A tryptophan lay among the phenylalanines, methionines and valines of the binding site on the target, a SnoaL-like domain-containing protein from Mycolicibacterium. All structures and binding effects described here were inferred by computation, not observed in experiments.

Target sequence: MFSTASQSGFGETFLNRLSDDVTFTATGTSPVAGQYHGKTEYREKVLSRLHDHLATPMRPQLDQMIVDGDWAAVRFHTKGVKGTNGADASMQYCWVMRVAGDQIVEVIGYYDTAKMAGLFA

Starting minibinder, 93 residues: MSKKEEFFDENFKDFKKFFKNKRLFKGFIKFAKKYSKYYNGDPYYDENYDFYGFDLFMEIIYLLILYAKENGREEFEELFDFFKAIQKAFEAD

That tryptophan, target Trp95, sat on a strand and met Met58 of the binder's helix 4. This helix supplied most of the starting interface, while helix 5 lay along the target strand running from Gln61 to Val67.

## Mutant 1: D55R

As a variant of the starting design, D55R was predicted to be a weaker binder. On binder helix 4, Asp55 had rested against target Gly11 and Thr13 and hydrogen-bonded to the Glu12 backbone. Arginine only grazed Thr13, and the binder shifted. Aspartate suits the exposed backbone amides at the start of a helix, a role arginine probably could not fill.

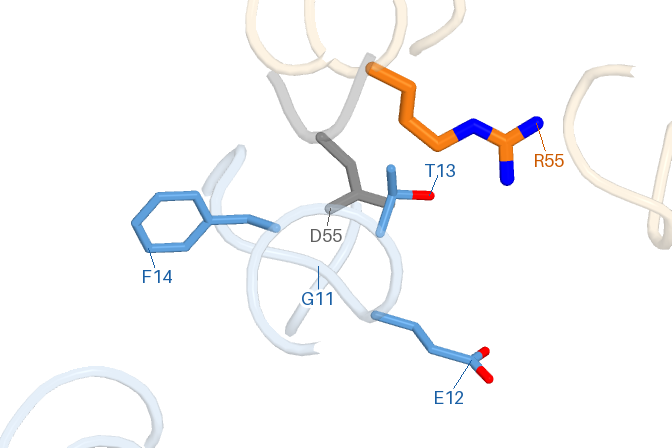
D55R near target Gly11, Glu12 and Thr13, with the old side chain gray, the new one orange and target residues blue. These views use one predicted model apiece and draw its polar contacts as dashes; a bond that most other predictions lack is treated as absent in the text.

## Mutant 2: F54L

With F54L, the design ranked far below the starting one in predicted binding. Phe54, on binder helix 4, had contacted target Phe10, Met58 and Pro60. Leucine lost the methionine contact and the pose moved, suggesting that hydrophobicity could not substitute for the ring's reach and flat face.

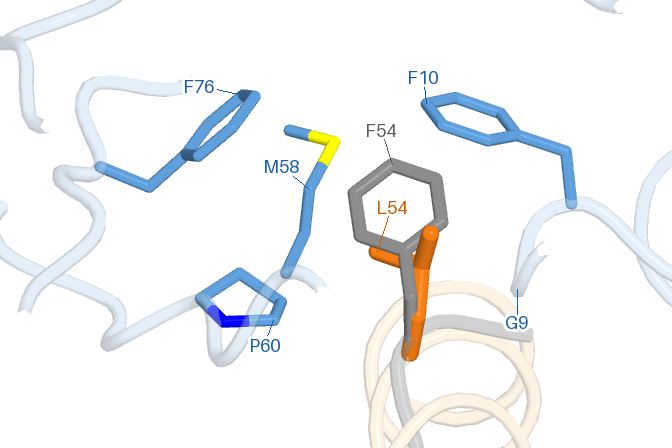
F54L beside target Phe10, Met58 and Pro60.

## Mutant 3: D50F/E59Y/I61L

Computed binding with D50F/E59Y/I61L worsened sharply. The binder's loop residue Asp50 and helix 4 residue Glu59 had formed salt bridges with target Arg59 and Arg17, respectively, while its Ile61 had lain against target Leu62, Met65 and Val74. The mutant could not be placed reliably on the target, and no single replacement could be blamed.

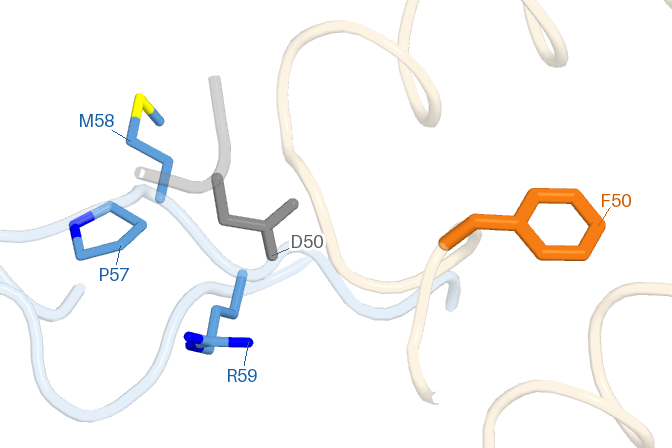
D50F laid onto the earlier design's pose, near target Pro57, Met58 and Arg59.

## Mutant 4: K69R/F83V/E91Q

K69R/F83V/E91Q was predicted to be about as effective a binder as the starting design. On helix 4, Arg69 kept the salt bridge to target Asp70 and traded a backbone hydrogen bond with target Val99 for one with Gly101. On helix 5, Val83 gave up phenylalanine's contact with target Leu62, while Gln91 preserved the hydrogen bond to target Gln61. The polar replacements seemed to do much the same jobs as before. None of the three was carried forward.

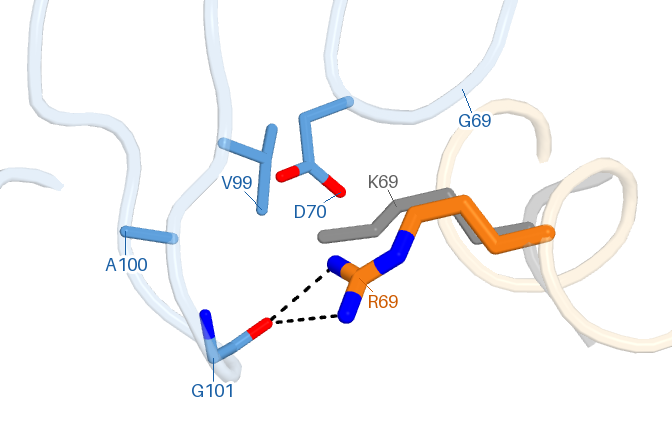
K69R near target Asp70, Val99 and Gly101.

## Mutant 5: I61M

With I61M, the binder ranked below the starting design in modelled binding. Methionine kept isoleucine's contacts with target Met65 and Val74 but exchanged Leu62 for Met97. The pose changed, and binder Ile65 left target Val99. A compact, branched side chain may have fitted these strands better than a long, flexible one.

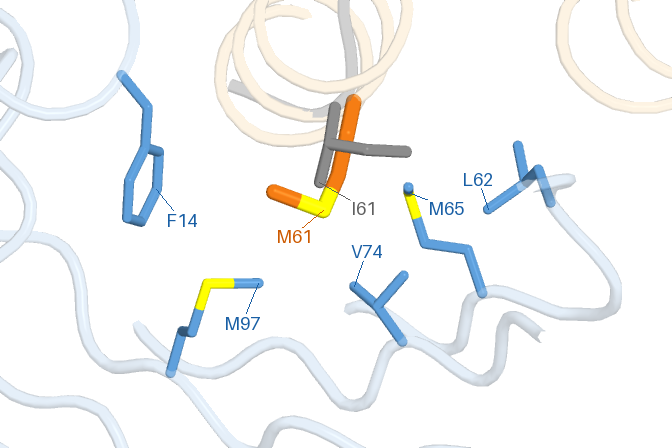
I61M among target Leu62, Met65, Val74 and Met97.

## Mutant 6: Y49F/D50F/L66K

Predicted binding with Y49F/D50F/L66K improved, making this the best design so far. On binder helix 4, Leu66 had only brushed target Val99, Gly101 and Asp102, whereas lysine hydrogen-bonded to the Gly101 backbone. Neither new loop phenylalanine held a steady target contact, and the salt bridge from binder Asp50 to target Arg59 was gone. Lysine plausibly suited the acidic target loop, but the binder also moved, and no mutant isolated its effect. All three replacements were carried forward.

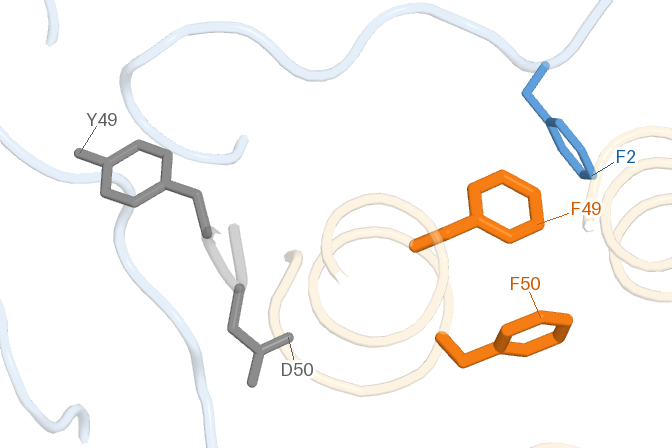
D50F and Y49F with target Phe2, the old binder laid onto the new pose.

## Mutant 7: M58G

As a variant of the best design so far, M58G was computed to be a much weaker binder. Binder Met58 had nestled among target Phe14, Trp95, Met97 and Ile104. Glycine made only glancing contacts in an altered pose. Removing the side chain probably left a hydrophobic hollow unfilled and may also have loosened helix 4.

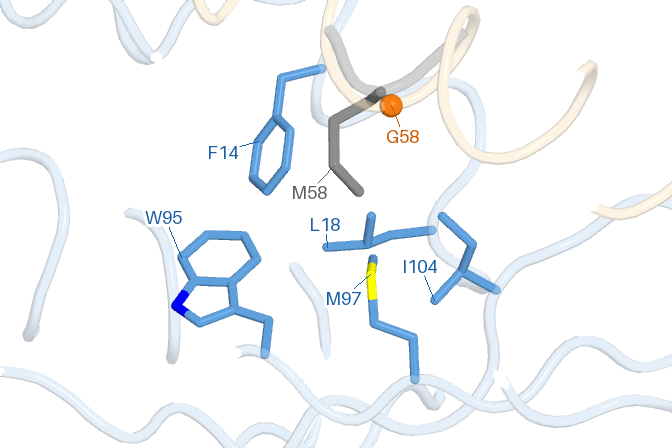
M58G among target Phe14, Trp95, Met97 and Ile104.

## Mutant 8: Y35R/F49I/F51Y

With Y35R/F49I/F51Y, expected binding ranked below that of the best design so far. On binder helix 2, Tyr35 had touched target Phe2, whereas Arg35 made a backbone hydrogen bond to target Arg17. In the binder's loop, position 49 stayed unengaged, and position 51 went from skimming target Pro60 to skimming Arg59. The binder moved and its Met58 lost target Ile104, but the contacts singled out no replacement as the cause.

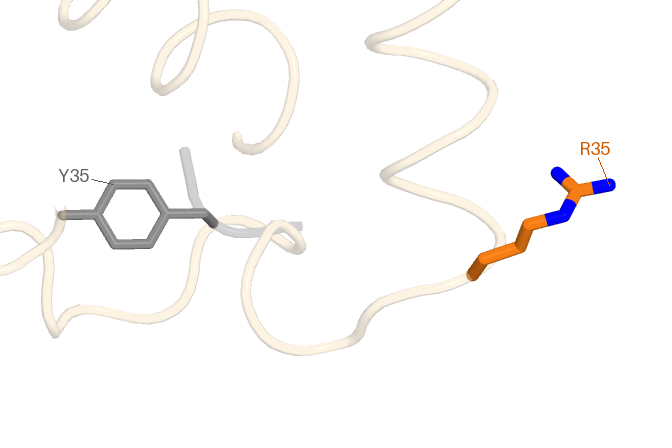
Y35R, the old binder laid onto the new pose, with no target residue close enough to draw.

## Mutant 9: M58K

Modelled binding with M58K worsened greatly, and no dependable pose emerged. Lysine is about as long as methionine, but it would bring a charge among target Phe14, Trp95, Met97 and Ile104. Together with the glycine result, this suggested that the position needed bulk that was also nonpolar.

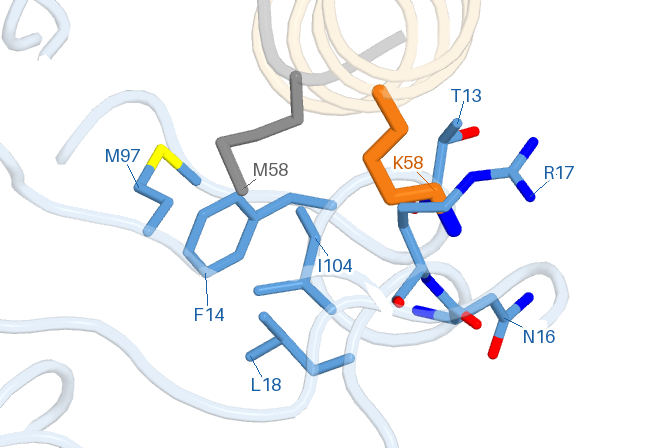
M58K laid onto the earlier design's pose, near target Phe14, Arg17, Met97 and Ile104.

## Mutant 10: Y38W

Y38W was predicted to be a stronger binder than the best design so far, and it was carried forward. On binder helix 2, Tyr38 had contacted Met1 and Phe2 at the target's N terminus. Tryptophan instead lay against target Arg59 and Pro60, whose side chains can pack well on a broad aromatic ring. In the new pose, binder Tyr35 hydrogen-bonded to the target Pro60 backbone, and binder Phe50 reached target His51 and Leu54. The gain probably reflected this wider resettling as well as the ring itself.

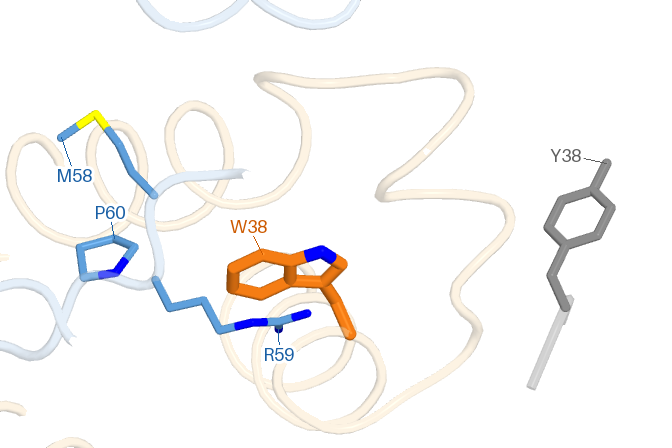
Y38W near target Met58, Arg59 and Pro60, the old binder laid onto the new pose.

## Mutant 11: D46K/F54L/M58G

With D46K/F54L/M58G, the binder ranked far below the best design so far in computed binding. On helix 3, Lys46 lost aspartate's contact with target Pro57 and its salt bridge to Arg59. Binder position 54 left target Met58 and Trp95 for Leu47, and Gly58 scarcely reached target Phe14. F54L and M58G had each been very costly alone in earlier designs, so the share of the charge reversal remained unknown.

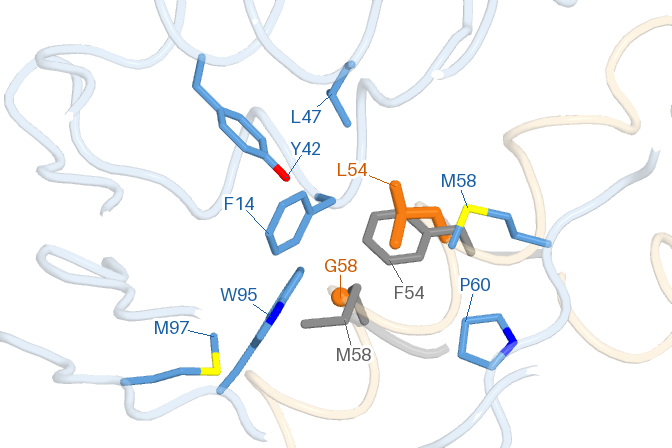
F54L and M58G near target Phe14, Leu47, Met58 and Trp95.

## Mutant 12: D46N/F50Y/F51D

Predicted binding with D46N/F50Y/F51D worsened relative to the best design so far. Binder Asn46 lost the salt bridge to target Arg59. Binder Phe50 had covered target His51, Leu54, Thr56 and Pro57, of which tyrosine kept only His51. Binder Asp51 abandoned phenylalanine's contacts with target Leu47 and His51. Both the lost charge pair and the thinner loop packing could have contributed.

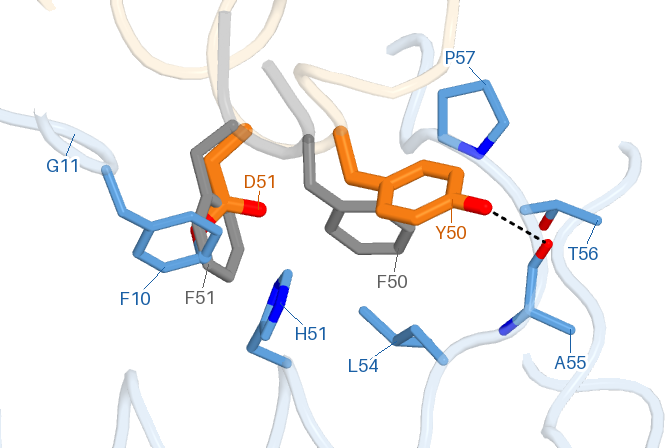
F50Y and F51D near target His51, Leu54, Thr56 and Pro57.

## Mutant 13: Y39E

As a variant of the best design so far, Y39E was modelled as a far weaker binder. Tyr39, on binder helix 2, had lain against target Arg59 and Gln61, with a backbone hydrogen bond to Arg59. Glutamate made no lasting contact, although it might have paired with that arginine. The pose moved and binder Phe31, Tyr35 and Trp38 lost contacts too, suggesting that the tyrosine helped seat the whole helix.

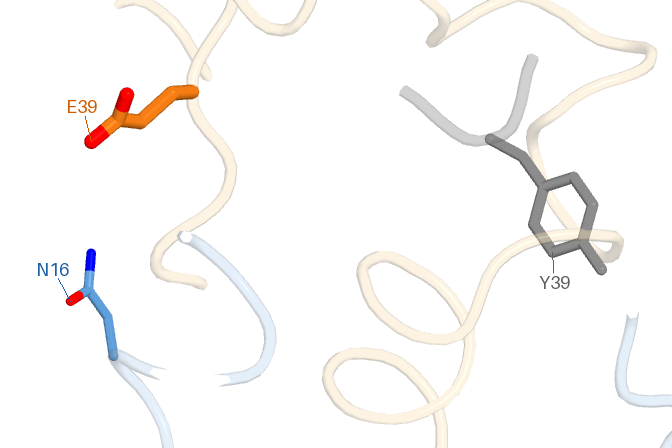
Y39E with target Asn16, the old binder laid onto the new pose.

## Mutant 14: F31I/Y39H/F51Q

With F31I/Y39H/F51Q, the binder was predicted to rank below the best design so far. Ile31 lost phenylalanine's contact with target Thr13, His39 only brushed target Arg59 and Pro60, and Gln51 let go of target Leu47 and His51. The pose held, so reduced aromatic packing was a likely cause, though it could not be assigned to one position.

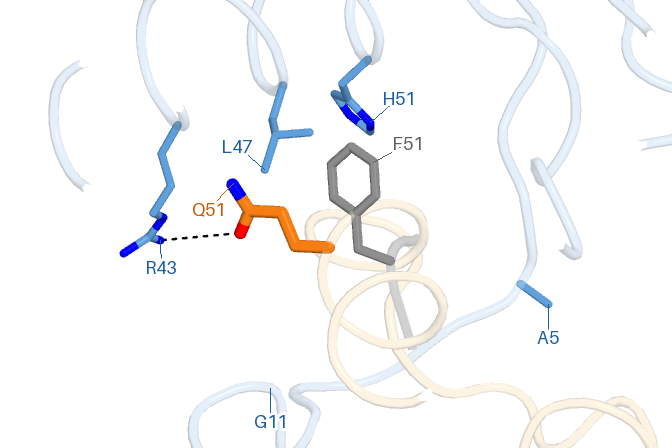
F51Q near target Arg43, Leu47 and His51.

## Mutant 15: F50P/F57R/F83Y

Computed binding with F50P/F57R/F83Y fell steeply. Binder Pro50 kept target His51 and Leu54 and gained a backbone hydrogen bond with target Met58, but lost Thr56 and Pro57. On helix 4, Phe57 had contacted target Pro60, Gln61, Leu62 and Phe76, whereas arginine engaged Arg59 and Pro60. Binder Tyr83 lost target Leu62. A charge probably suited the largely nonpolar seat of Phe57 poorly, but the other replacements and a changed pose clouded that reading.

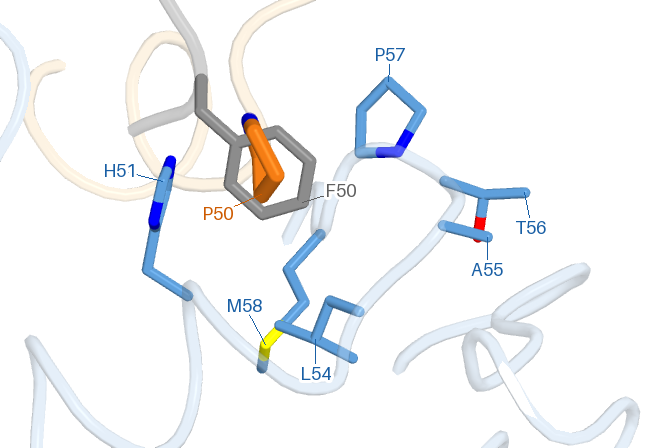
F50P beside target His51, Leu54, Pro57 and Met58.

## Mutant 16: E59L

E59L was predicted to be a much weaker binder than the best design so far. Binder Glu59 had touched target Thr13 and formed a salt bridge with Arg17. Leucine instead met target Phe14 and Leu15, and as the binder shifted, its Phe50 lost target Thr56 and Pro57. The charge pair may have held helix 4 in register in a way that new hydrophobic contacts could not.

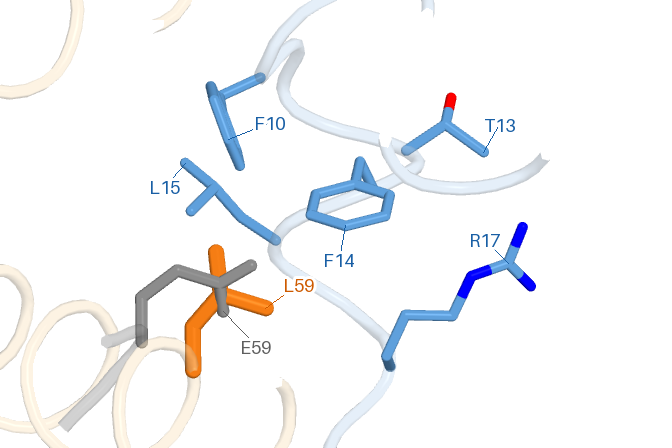
E59L near target Thr13, Phe14, Leu15 and Arg17.

## Mutant 17: I61E

With I61E, modelled binding ranked far below that of the best design so far. Glutamate retained isoleucine's contacts with target Leu62, Met65 and Val74 and even added Met97. These nonpolar side chains offered a carboxylate no partner, so the cost of stripping away its water probably outweighed any packing.

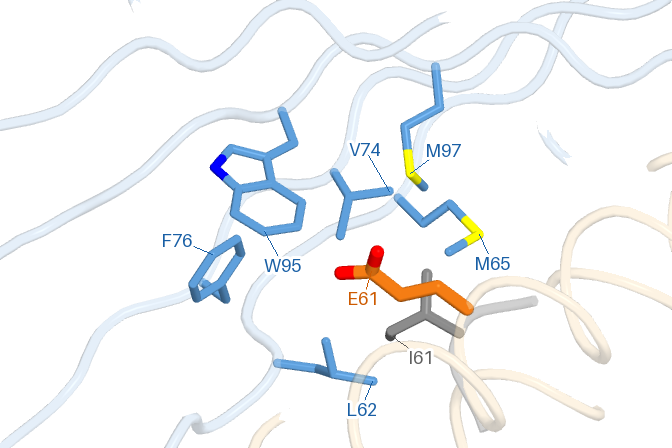
I61E among target Leu62, Met65, Val74 and Met97.

## The final design

The best design overall was mutant 10, which carried Y38W/Y49F/D50F/L66K relative to the start. It ranked far above the starting design in predicted binding, and its interface was modelled with confidence.

Final sequence: MSKKEEFFDENFKDFKKFFKNKRLFKGFIKFAKKYSKWYNGDPYYDENFFFYGFDLFMEIIYLLIKYAKENGREEFEELFDFFKAIQKAFEAD

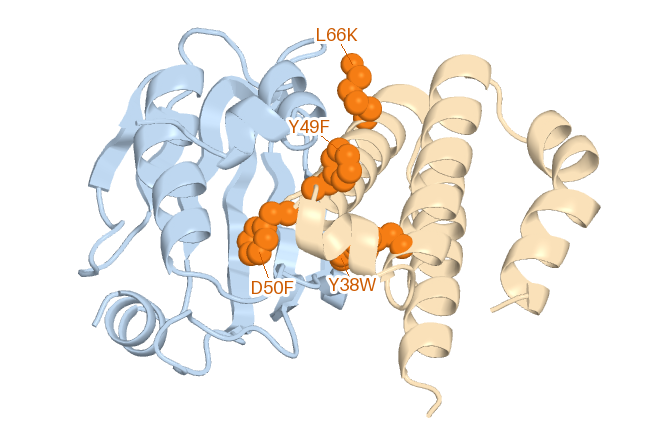
The whole final complex, with the target pale blue, the binder pale orange and side chains that differ from the start as orange spheres.

## What the target wanted

The predictions favored a nonpolar core on binder helix 4: an aromatic ring at 54 and methionine at 58, both against target Trp95, and a compact isoleucine at 61 against target Leu62, Met65 and Val74. Binder Phe57 adjoined this core but was never replaced alone. Beside it, they favored acidic anchors, with Asp55 at the start of a target helix and Glu59 paired with target Arg17.

Around target Arg59, Pro60 and Gln61, the models preferred large aromatics, the binder's Trp38 and Tyr39. Support for binder Asp46, Phe50, Phe51 and Lys66 came only from combined replacements, while positions 69, 83 and 91 tolerated the one set tried.

The predictions argued against putting charge in the core, shrinking its side chains, lengthening position 61, removing either acidic anchor or trading Tyr39 for an acid. Keeping a contact appeared to count for little unless the side chain's chemistry matched the target surface beneath it.